# A minibinder against an AIG2-like domain

The starting design is a 92-residue minibinder that lays its second helix across the target, a gamma-glutamylcyclotransferase AIG2-like domain-containing protein from Firmicutes bacterium HGW-Firmicutes-9.

Target sequence: MNNRYYAAYGAGLNRAEMAKRCPTAKPIGASILRNYRLIFRGSHAAAVANIEPAKGCSVPILIWEITPADEMSLNLYEGFPHLFEKQQLRVRLDGKLVNCMTYVMLGDRPLGKPSAFYYSAVLEGYKAAGFDAEILRNAVQNESDEAPDS

Starting design: DESISEEELEELEDIKTEFMQAIFRLQEILEENGGNEAAEEILDKMYYYRRQFNSFAAFAEEPGDPSFDEFMEIVEVFEELVDELLELLEEQ

Early in that helix, D44, Y47 and Y48 meet the patch around target H82, L83 and R109. Midway, binder R51 pairs with target E78, and binder Q52 hydrogen-bonds to target S115. Farther along, binder F56 and F59 rest on target F117.

All structures and binding effects here are computed, not measured. Each variant carries mutations in the parent, the best binder so far.

## The middle and far end of helix 2

Problem: Does R51Q weaken or strengthen predicted binding?

Solution: It weakens it. Glutamine still touches target V48 and Y77, but loses Y118 and the salt bridge to E78. Arginine's reach and charge probably both matter here.

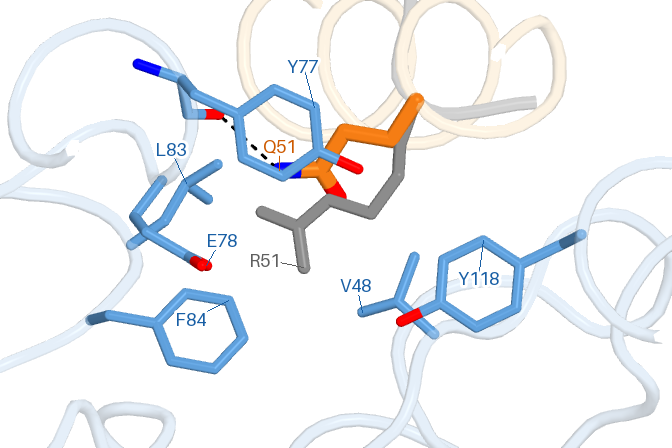
R51Q, with the old side chain gray, the new one orange, and target residues including Y77 and E78 blue. In every panel, a dashed line is a polar contact in that particular model; a bond that most other predictions lack is treated as absent in the text.

Problem: How does the F56L and F59Y variant bind compared with the parent?

Solution: It is predicted to bind far more weakly. Both phenylalanines lie against target F117 in the parent. The variant cannot be placed reliably, so its contacts offer no explanation.

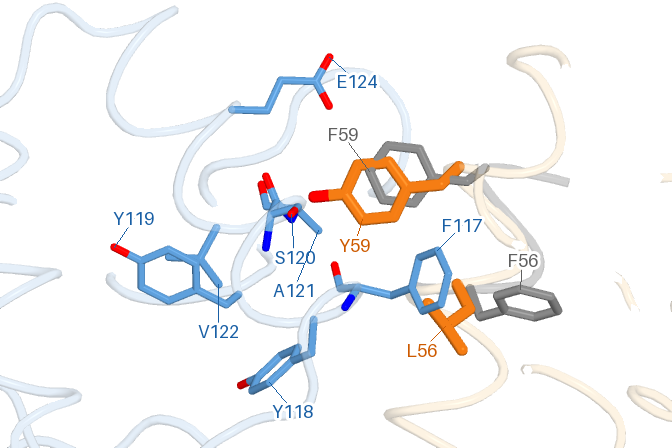
F56L and F59Y overlaid on the parent's pose, near target F117 and S120.

Problem: Imagine a binder differing from the parent only by Q52H. How would its affinity compare?

Solution: Its predicted affinity is lower. Glutamine hydrogen-bonds to the target backbone at A46, A47 and S115. Histidine keeps a bond to S115 but loses those backbone bonds, perhaps because its rigid ring fits less easily.

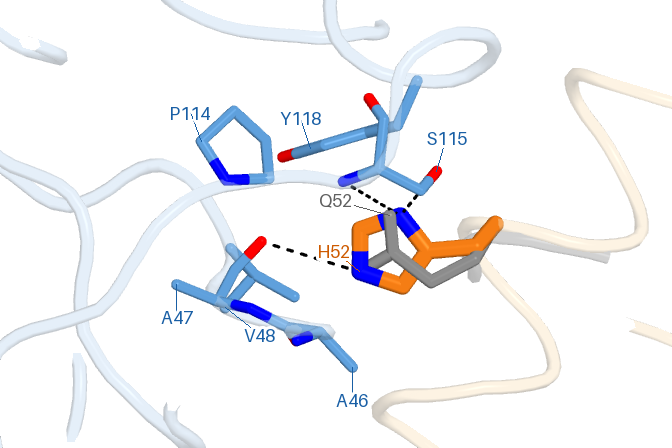
Q52H beside target A46, A47 and S115.

Problem: Do E62P and E70R together weaken or strengthen binding?

Solution: They greatly weaken predicted binding. In the parent, loop residue E62 has no stable target contact, while E70 touches target F117. Proline restricts the backbone and arginine reverses a charge, but without a dependable pose the cause stays open.

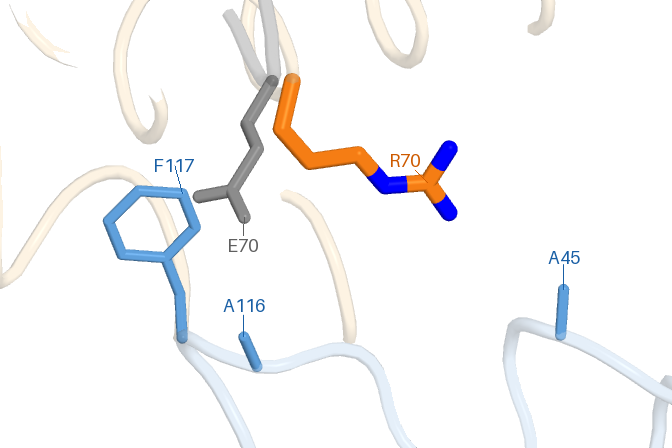
E70R overlaid on the parent's pose, near target F117.

Problem: How does the N54E and F56L variant compare with the parent?

Solution: Its modelled binding is weaker. Binder N54 only grazes target Y77; glutamate adds a salt bridge to target R21 but approaches the like-charged E17, which may offset the gain. Leucine keeps contact with target F117. Neither mutation is isolated.

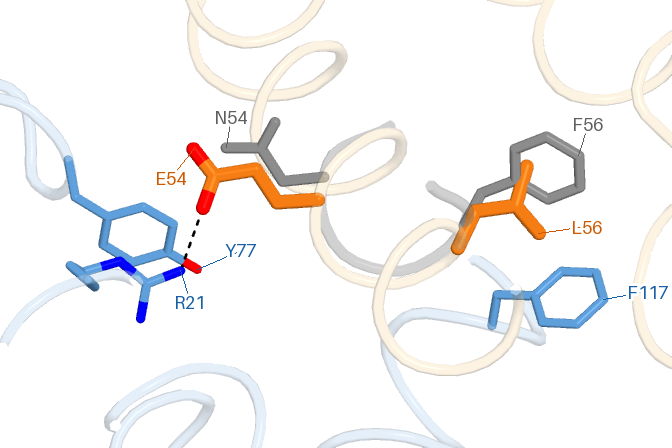
N54E and F56L with target R21, Y77 and F117.

Problem: Suppose only A57L and F59H are introduced. How does affinity compare?

Solution: Predicted affinity is higher, and this variant becomes the parent. Histidine gives up target S120, retains F117 and hydrogen-bonds to E17, which a phenylalanine side chain cannot do. Binder N54 also gains a bond to target R21. Position 57 has no lasting contact before or after, but leucine could contribute indirectly, so credit belongs to the pair.

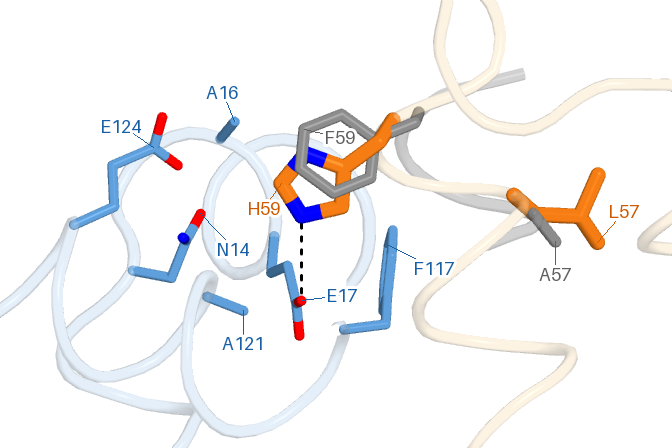
A57L and F59H near target E17 and F117, with the old binder overlaid on the new pose.

## Around target Y77 and S115

Problem: Does R51Q weaken or strengthen this parent's binding?

Solution: It weakens computed binding. Glutamine bonds to the backbone of target Y77 but loses V48 and the E78 salt bridge. A neutral hydrogen bond seems a poor substitute for the charge pair.

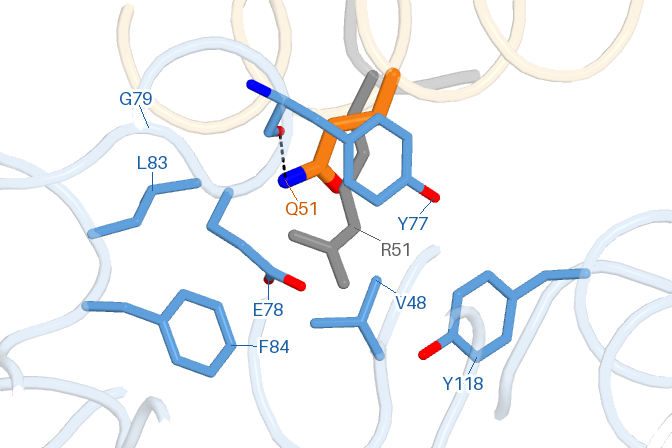
R51Q beside target V48, Y77 and E78.

Problem: How does the R50M and A58D variant bind relative to the parent?

Solution: It is expected to bind far more weakly. Methionine loses arginine's faint contact with target L76 and Y77. Aspartate, like alanine, sits against target E17 and K20, and it adds a salt bridge to R21. Repulsion from E17 may outweigh that, and binder N54 and S55 lose their respective bonds to target R21 and Y77.

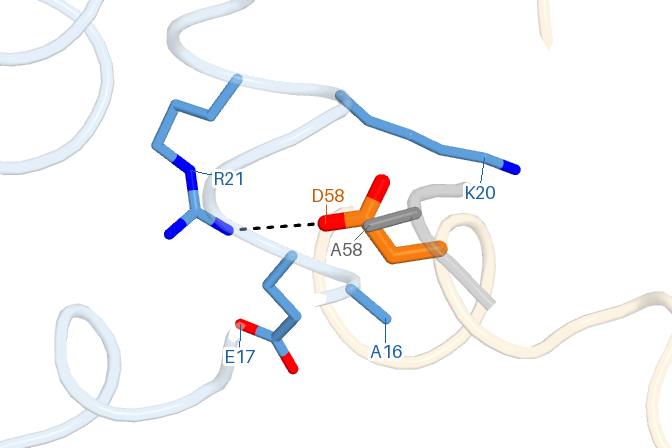
A58D among target E17, K20 and R21.

Problem: Imagine this parent with Q52H alone. What happens to affinity?

Solution: Predicted affinity is much lower. Glutamine here only brushes target S115, whereas histidine bonds to it and to the A46 and A47 backbone. These added contacts do not explain the loss.

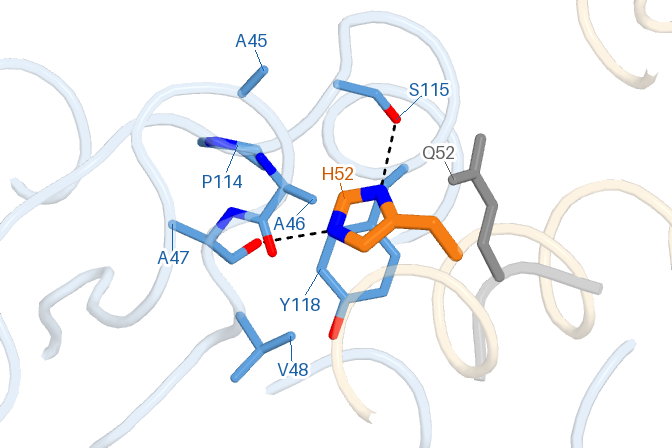
Q52H with target A46, A47, S115 and Y118.

## The early turns of helix 2 and their neighbors

Problem: Do E40D and Y48F weaken or strengthen binding?

Solution: Together they weaken predicted binding. The shorter aspartate loses a marginal contact with target H82. Phenylalanine keeps tyrosine's packing on target G42, S43 and L83 and adds V48 and R109, while binder D44 loses target L83. The contacts give no clear cause.

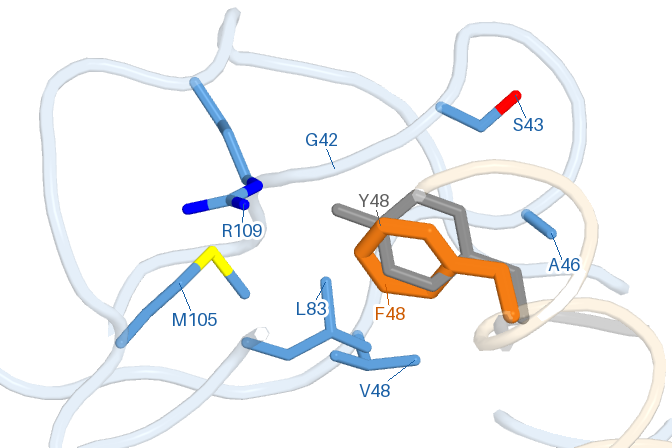
Y48F near target G42, S43, V48 and R109.

Problem: How does the Y47F variant bind compared with the parent?

Solution: It is predicted to bind more weakly. Both rings lie against target G79, H82 and L83. The tyrosine hydroxyl apparently helps, although no contact shows how.

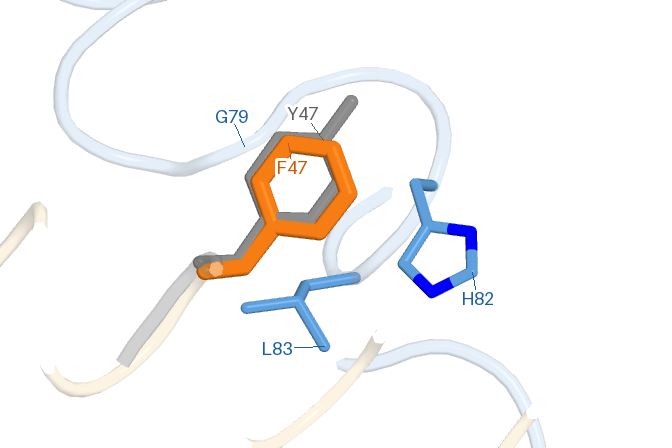
Y47F beside target G79, H82 and L83.

Problem: If R51H is the only difference, how does affinity compare?

Solution: Computed affinity is far lower. Arginine touches target V48 and Y77 and pairs with E78, while the variant has no trustworthy pose. Histidine, shorter and mostly neutral, probably cannot replace that salt bridge.

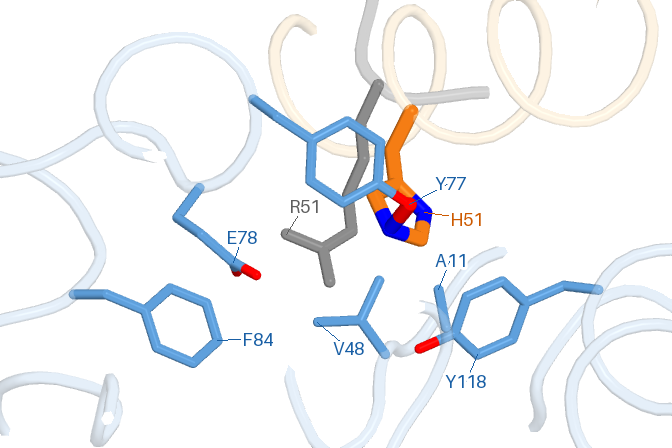
R51H with target V48, Y77 and E78.

Problem: Does Y48L weaken or strengthen binding?

Solution: It strengthens predicted binding, and this variant becomes the parent. Leucine keeps target G42, S43 and L83 and adds V48, while binder Y49 regains target A46. A compact, branched hydrophobe may fit better than a ring. Reaching target V48 is no guarantee, since phenylalanine does so too in the variant with E40D.

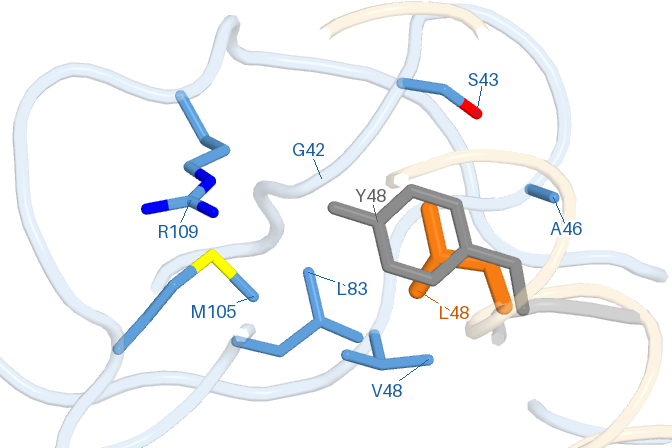
Y48L among target G42, S43, V48 and L83.

## The center of the interface

Problem: How does the R51Q and Q52H variant compare with this parent?

Solution: Its modelled binding is weaker. Glutamine bonds to the backbone of target Y77 and E78 but forfeits the salt bridge and packing on V48 and F84. Histidine's new bonds to target A46 and S115 apparently do not compensate.

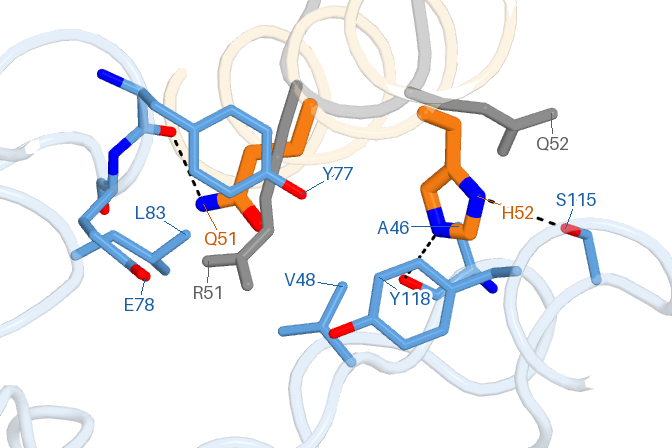
R51Q and Q52H near target A46, Y77, E78 and S115.

Problem: Imagine the parent with R51Q and P63K. How would its affinity compare?

Solution: Predicted affinity is much lower. Glutamine loses target E78 and F84, and binder L43, D44 and Y47 all lose contacts with target H82. Position 63 has no stable target contact either way, but replacing proline may loosen the binder's loop.

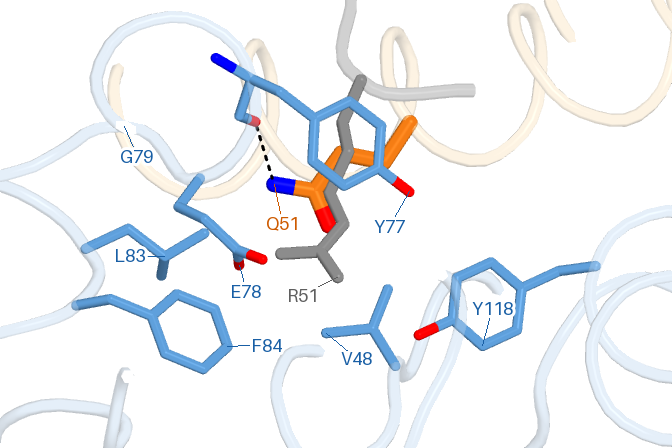
R51Q beside target Y77, E78 and F84.

Problem: Does Q52H alone weaken or strengthen this parent's binding?

Solution: It weakens predicted binding. Both side chains merely skim target S115, and histidine also grazes F117, so the contacts leave the loss unexplained.

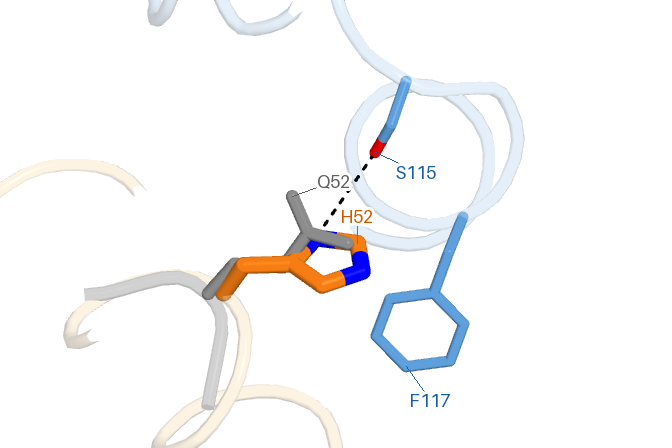
Q52H near target S115 and F117.

Problem: How does the Y47F and R51Q variant bind relative to the parent?

Solution: It is expected to bind more weakly. Phenylalanine keeps target G79 and H82 but loses L83, while glutamine trades the salt bridge with target E78 for backbone bonds. Each mutation is unfavorable alone in an earlier parent, so both may contribute.

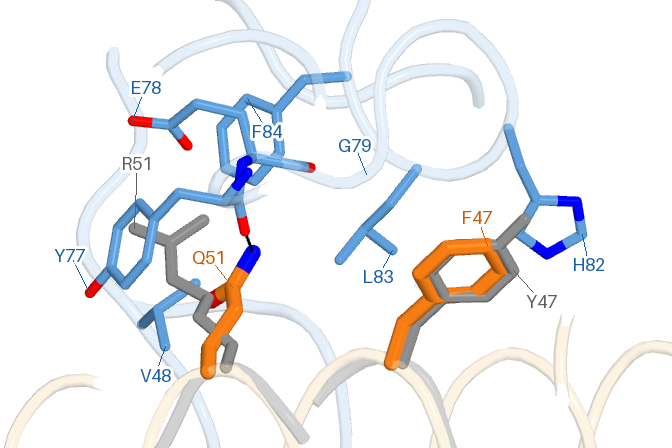
Y47F and R51Q with target Y77, E78, H82 and L83.

## What the target wants

The best design carries Y48L, A57L and F59H. Its interface is confidently modelled, and its predicted binding is far better than the starting design's.

Final design: DESISEEELEELEDIKTEFMQAIFRLQEILEENGGNEAAEEILDKMYLYRRQFNSFLAHAEEPGDPSFDEFMEIVEVFEELVDELLELLEEQ

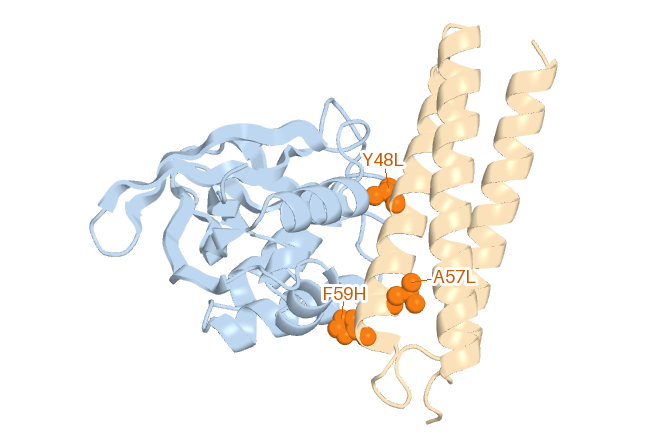
The final complex, with the target pale blue, the binder pale orange, and the Y48L, A57L and F59H side chains as orange spheres.

The predictions favor a helix with arginine at binder position 51, long enough to lie along target V48, Y77 and F84 and charged to pair with E78. Nearby, they prefer tyrosine at binder position 47, leucine at 48 and glutamine at 52. Binder D44 engages target H82 and R109, though it is never varied.

At the far end, they favor binder H59 together with L57, the histidine both bonding to target E17 and joining binder F56 against target F117.

They disfavor glutamine or histidine at binder position 51, histidine at 52 and phenylalanine at 47. Acidic residues at 54 or 58, close to target E17, and leucine at binder position 56 also look unfavorable, although that evidence comes only from paired mutations.